Client: My target is the autoinducer-2 modifying protein LsrG from Alphaproteobacteria: MYVVCVTFTLKAEAKERFMPLMLAQARNSLALEPECLQFDVCSNEQTHEVFLYEIYASEDAFQVHLATTHFKDFDVAVRDLIADKAVSTFGDVVIGS

The starting nanobody, numbered sequentially, is: QVQLVESGGGLVQAGGSLKVSCAASGRVSSLHDMAWFRQAPGKEREFVSGITRGGTTKYADSVKGRFTISRDNTKNTVSLQMDSLKPEDTAVYYCAAMWFRTNNYRFPELYQYWGQGTQVTVSS

The two are predicted to dock like this:
């Protein structure tokens, strides 16, 4: 398993435009990438933050995800809506409570 | 938009030294991590060295102790000093940059901006 956590901090008033694009990308990854095992989109209704919790079968599966047309199109489409982005990856998945 | 331009490649004998540099222009304030990748003929592009905006450095095991990355945020340049060069270091060296923060610096696909590359040739 390979875990990817993404935090977007959106620009003011960008959430309405961002969320449909983000949800479409999440659905595309789950439908088109057999090794994308989980893709959660989380937001707080009162903040500019959107958090992604993604699980891939392997590190290579994440590299495949990054190379897909649907991800690349998403990445370009949302770039001007995002004030900040952080990507954290974890290859050593341990059982937690 | 960001543009990256490499310089300083060339031909050098094994055991010699060479310095490659990368100049960034455009919206450089948006950049976080910058890195050097290399690609030998018939091989995949591989991570060589990276440096964060705060100066934290990373190296591939194959170059540790021989290569030194440095970054000048005032001049928006990243340099790679390559010492004790081996024929196996022969490759096109690419400068790369990303606009977000990450703990994953080795994947070429995470980098949004790339230079055209500079050839480094190490003769035996």

Consultant: Every structure and binding effect here is computed, not measured.

Client: Binder F107, in CDR3, rests against target helix residues E59, F62 and Q63. Is F107→M a predicted gain or loss?

Consultant: Seemingly a large gain, so this variant becomes the parent. Methionine keeps all three partners, though binder E109 leaves target L66. A flexible, nonpolar chain probably fits better than a rigid ring.

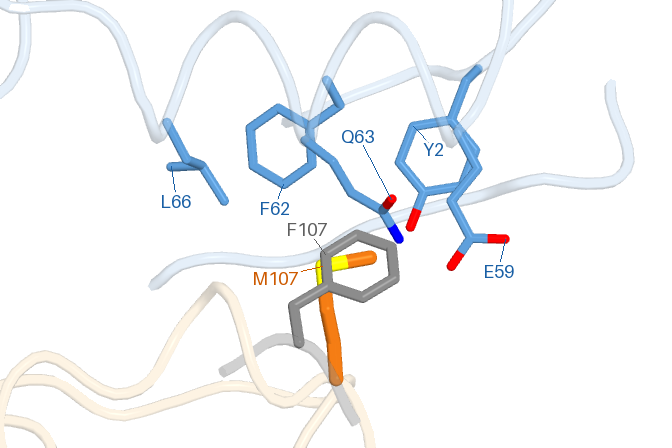
F107→M beside target E59, F62 and Q63, with the old side chain gray, the new orange and target residues blue. Only one of the repeated predictions is pictured each time, with dashes for its possible hydrogen bonds; a bond that most other predictions lack is treated as absent in the text.

Client: In CDR3, T102 touches target V87 and hydrogen-bonds to its backbone, while Y113 hydrogen-bonds to target R79. Does T102→M/Y113→D make the binder less effective?

Consultant: Yes, far less, by prediction. No reliable binding pose emerges. Both edits remove hydrogen-bonding hydroxyls, but either could be responsible.

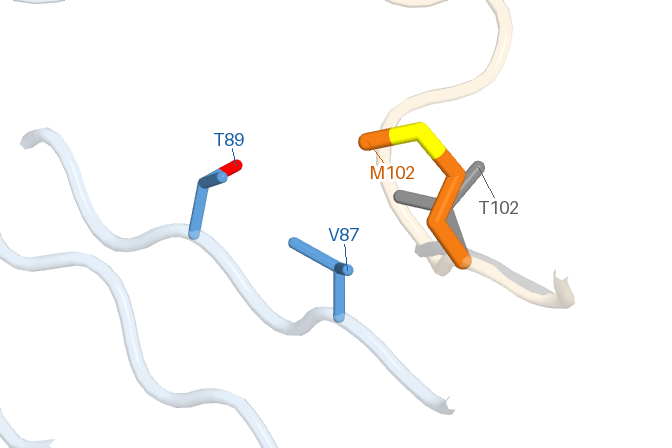
T102→M near target V87 and T89.

Client: CDR3's R101 salt-bridges to target D84, touches A86 and pairs backbones with strand residues K85 and V87. After R101→W, does binding go down?

Consultant: No, predicted binding stays level, so the parent stands. Tryptophan loses the salt bridge but keeps the rest, suggesting that backbone pairing matters more than charge here.

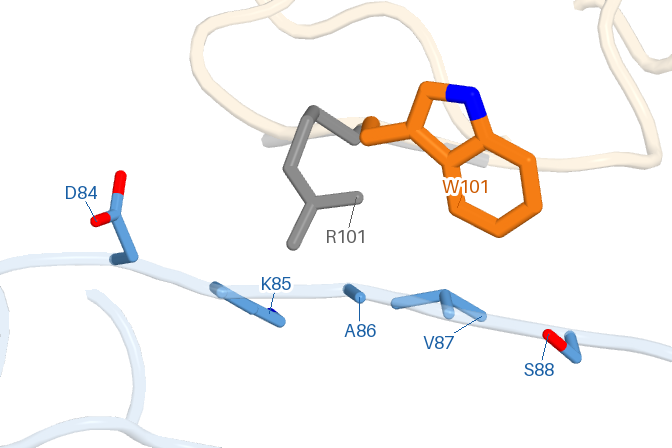
R101→W along target D84 through S88.

Client: Further along, N103 pairs backbones with target V87, lies against S88 and hydrogen-bonds to the T89 backbone. Does N103→H hold the target more firmly than the parent?

Consultant: No, much less firmly in the model, with no dependable pose. The ring probably cannot reproduce the small amide's fit against the strand.

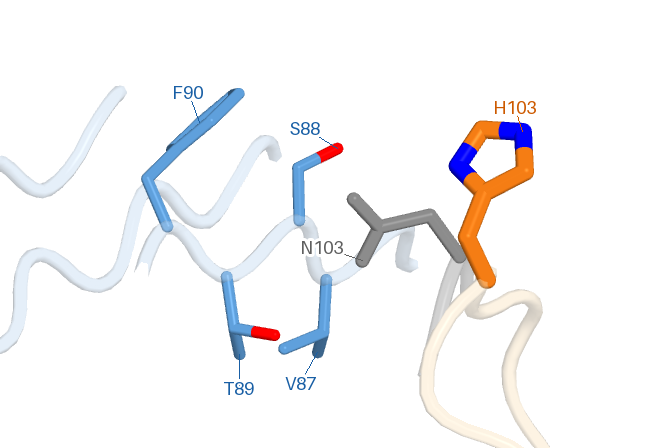
N103→H beside target V87, S88 and T89.

Client: Neighboring N104 hydrogen-bonds to target Y2 and T89. Is N103→K/N104→V, replacing both asparagines, a gain or a loss?

Consultant: A large predicted loss, again without a trustworthy pose. Losing both amides may unfasten the loop from the strand, though their effects cannot be separated.

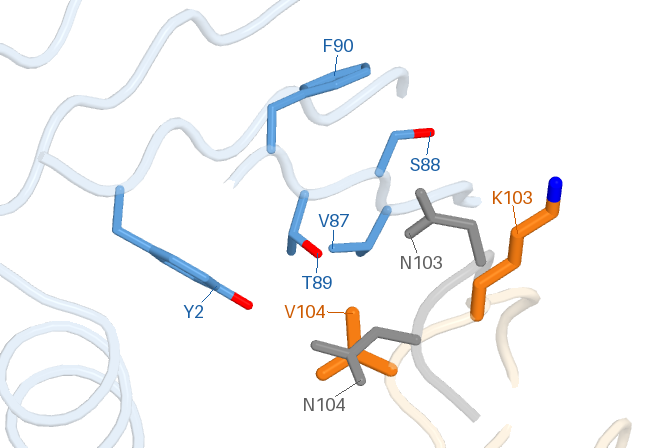
N103→K/N104→V near target Y2, V87 and T89.

Client: CDR3's E109 leans on target Q63. Does E109→N weaken the binder?

Consultant: No, it is predicted to be about equally effective, and the parent stays. Asparagine only grazes target Q63 and L66, so glutamate's charge and reach seem dispensable.

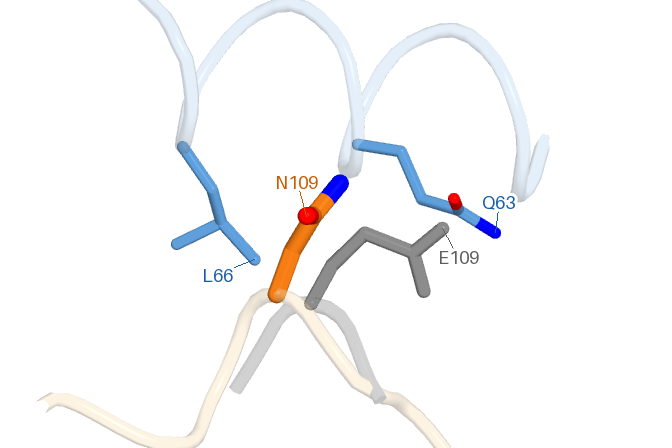
E109→N near target Q63 and L66.

Client: M107 sits against target E59, F62 and Q63. With M107→D, does binding fall?

Consultant: Yes, steeply in the prediction. Aspartate hydrogen-bonds to Q63 but brings negative charge near E59, and binder L110 loses target L66. Repulsion and lost nonpolar packing likely outweigh the new bond.

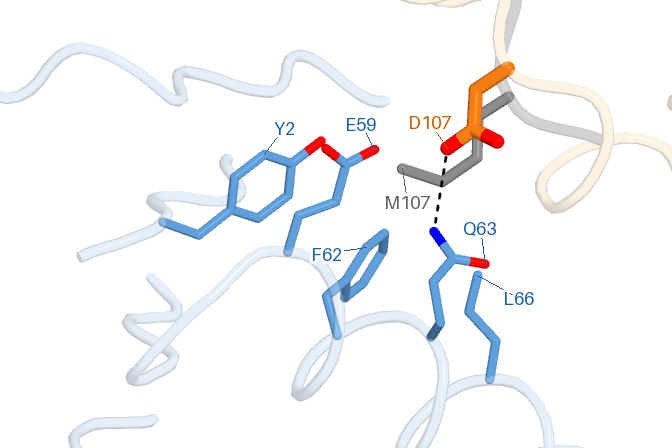
M107→D beside target E59, F62 and Q63.

Client: CDR3's F100 covers target K85 and V87, and N104 bonds to target Y2 and T89. Does F100→Q/N104→S tighten the hold?

Consultant: No, the modelled hold is about as firm, so neither edit is kept. Glutamine retains only K85, and serine only its T89 bond. New contacts may compensate: binder S30 hydrogen-bonds to target R79, and binder E109 regains target L66. Binder R27 also nears the like-charged R79.

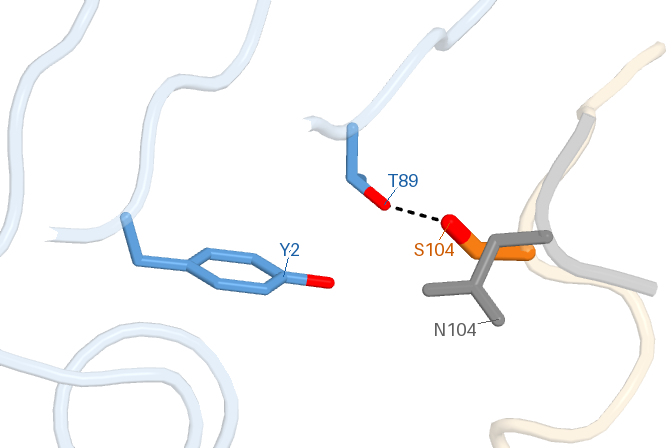
N104→S beside target Y2 and T89.

Client: Is F100→P, at that same contact with target K85 and V87, a gain or a loss?

Consultant: Seemingly a loss. Proline keeps only K85, while binder Q112 bonds to target D75 and binder R27 approaches target R79. The glutamine variant also gives up V87, so I suspect proline's constrained backbone, right beside the strand pairing.

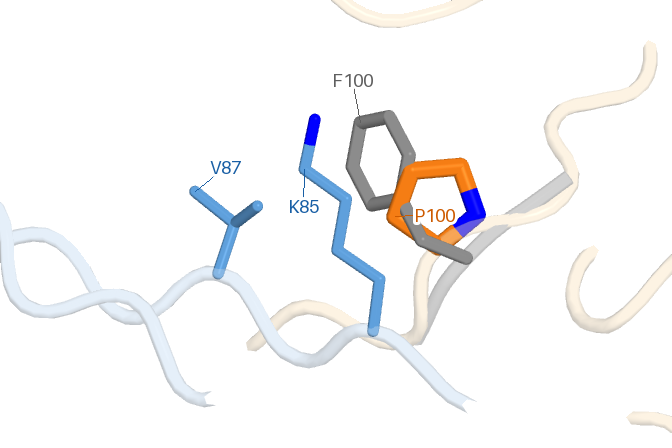
F100→P near target K85 and V87.

Client: S30, in CDR1, has no steady target contact. Does S30→D make the binder less effective?

Consultant: No, more effective by prediction, and this is the new parent. Aspartate meets target helix residue R79 in a salt bridge, which probably outweighs the positive binder R27 drawing near that arginine.

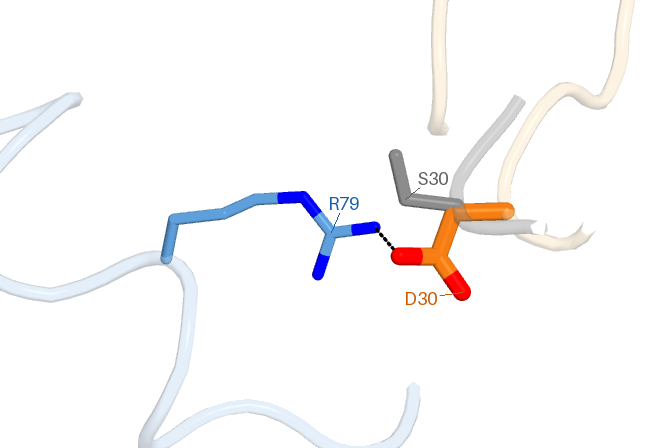
S30→D beside target R79.

Client: D30 holds that bridge, and CDR3's W99 lies against target R79, I82 and K85. After D30→E/W99→D, does binding drop?

Consultant: Yes, predicted binding drops. E30 makes no steady contact, and D99 takes over the R79 bridge without tryptophan's packing. Binder Q112 bonds to target D75, and binder R27 leaves R79. Lost packing is a plausible cause, but neither edit is isolated.

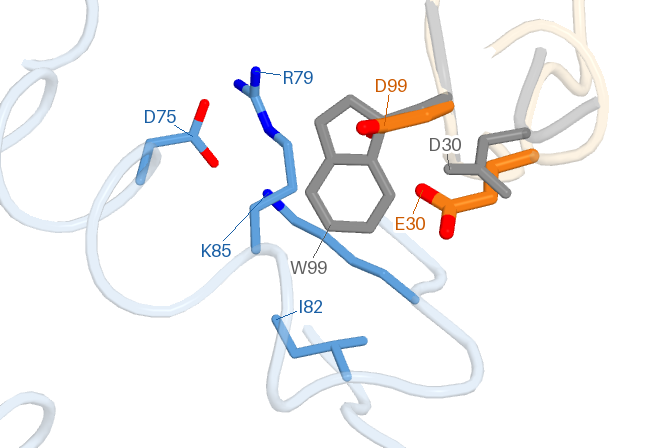
D30→E/W99→D near target R79, I82 and K85.

Client: E109 touches target Q63, and L110 nestles against target F62 and L66. Does E109→Y/L110→S bind more firmly?

Consultant: No, far less firmly in the model. Tyrosine hydrogen-bonds to target E59 and touches F62, Q63 and L66, but serine has no steady partner. Binder N104 loses both hydrogen bonds, and binder M107 loses E59. Tyrosine's bulk, leucine's absence or both may unsettle the loop.

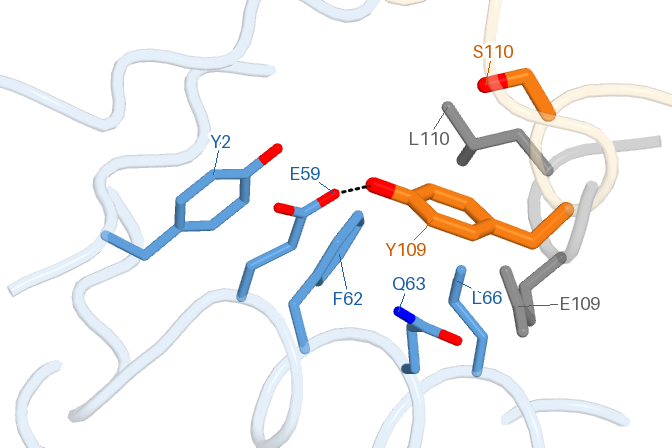
E109→Y/L110→S near target E59, F62, Q63 and L66.

Client: In CDR3, M98 has no steady target contact and Q112 just brushes target D75. Is M98→R/Q112→N a gain or a loss?

Consultant: A predicted gain, and both edits join the parent. Their own contacts are unchanged and do not explain it. Binder E109 gains a hydrogen bond to target Q63 and binder R101 leaves target A86, perhaps reflecting a subtle loop adjustment.

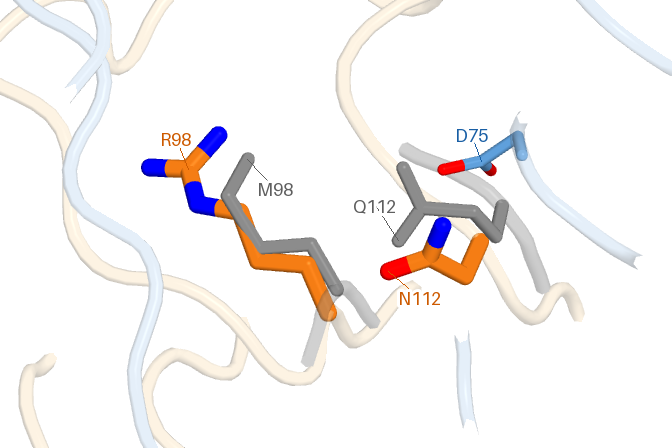
M98→R/Q112→N with target D75.

Client: N103 still grips target V87, S88 and T89. Does N103→S weaken the binder?

Consultant: Yes, it is predicted to be less effective. Serine merely skims those residues, without the hydrogen bonds. Given the histidine result, asparagine's particular length and amide seem to matter.

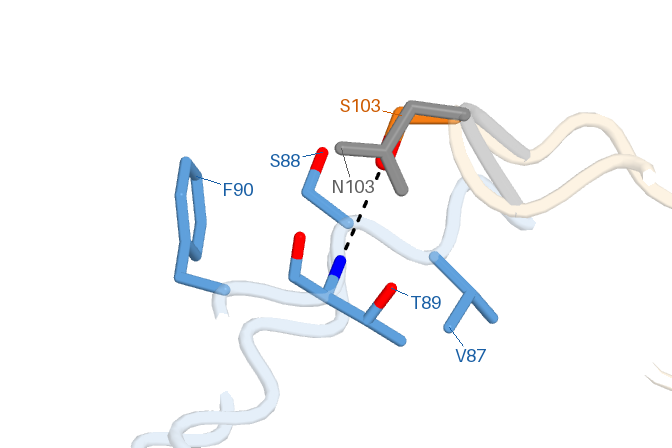
N103→S beside target V87, S88 and T89.

Client: After M107→T, at the contact with target E59, F62 and Q63, does binding decline?

Consultant: Yes, in the prediction. Threonine scarcely reaches E59 and Q63 and misses F62, while binder E109 loses Q63. It is probably too short for this site.

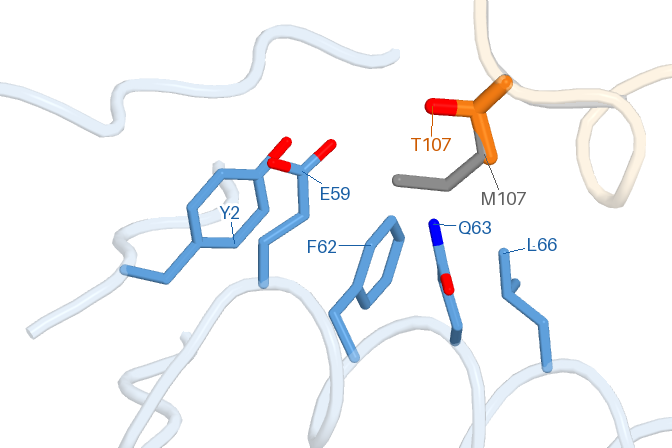
M107→T near target E59, F62 and Q63.

Client: T102 touches target V87 and bonds to its backbone. Does T102→G give a firmer hold?

Consultant: No, the computed hold is about the same, and the parent stands. Glycine hardly touches V87, while binder R101 regains target A86. Threonine's hydrogen bond appears dispensable.

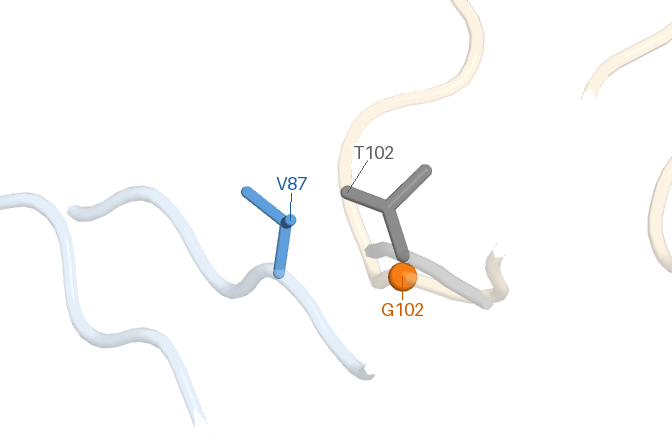
T102→G beside target V87.

Client: Is M107→Y, facing target E59, F62 and Q63, a gain or a loss?

Consultant: Seemingly a large loss. Tyrosine keeps all three contacts and hydrogen-bonds to E59, yet binder E109 loses Q63. Contacts alone explain little, but phenylalanine also trails methionine, suggesting that rings fit poorly.

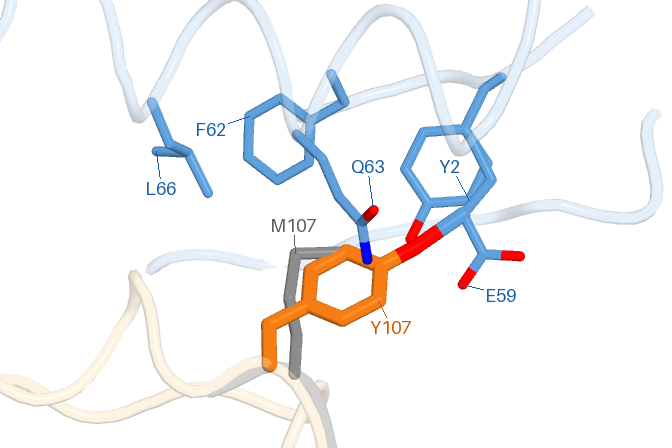
M107→Y beside target E59, F62 and Q63.

Client: With T102 on target V87 and L110 on target F62 and L66, does T102→R/L110→A make the binder less effective?

Consultant: Yes, far less by prediction, with no credible pose. Arginine may crowd the strand, or alanine may leave the helix patch uncovered; either would fit the earlier variants.

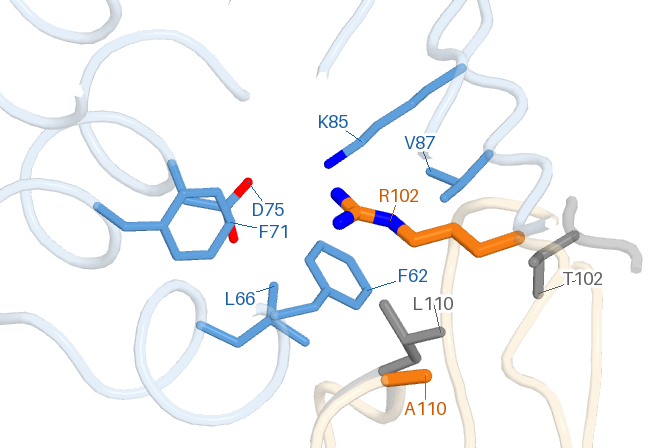
T102→R/L110→A laid onto the parent's pose, near target F62, L66 and V87.

Client: Which design comes out best overall?

Consultant: The one carrying S30→D/M98→R/F107→M/Q112→N, with a confidently modelled interface and far better predicted binding than the start: QVQLVESGGGLVQAGGSLKVSCAASGRVSDLHDMAWFRQAPGKEREFVSGITRGGTTKYADSVKGRFTISRDNTKNTVSLQMDSLKPEDTAVYYCAARWFRTNNYRMPELYNYWGQGTQVTVSS

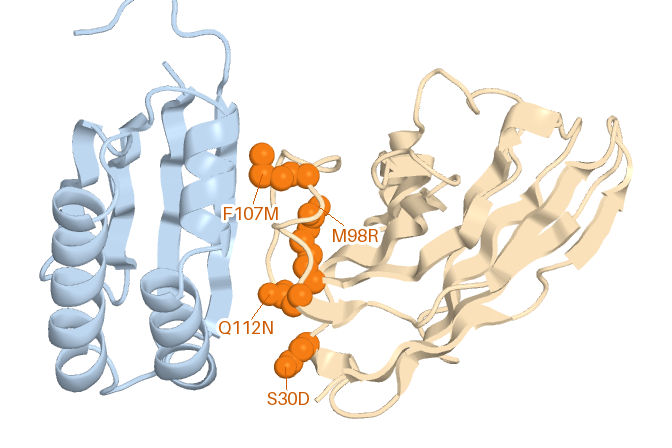
The final complex, target pale blue and binder pale orange, with side chains changed from the start as orange spheres.

Client: What does this target want from a binder?

Consultant: The predictions favor CDR3 pairing backbones with the target strand at K85 and V87, with asparagine at binder 103 reaching target T89. On the target helix, they favor flexible, nonpolar methionine at binder 107 over rings or short polar residues, especially an acid beside target E59. Near target R79, they favor aspartate at binder 30.

Paired edits suggest, less certainly, keeping hydrophobic W99 and L110, retaining R98 and N112 together, and avoiding long side chains at binder 102. Proline at binder 100 is disfavored, while binder 101 and 109 each tolerate losing their charge.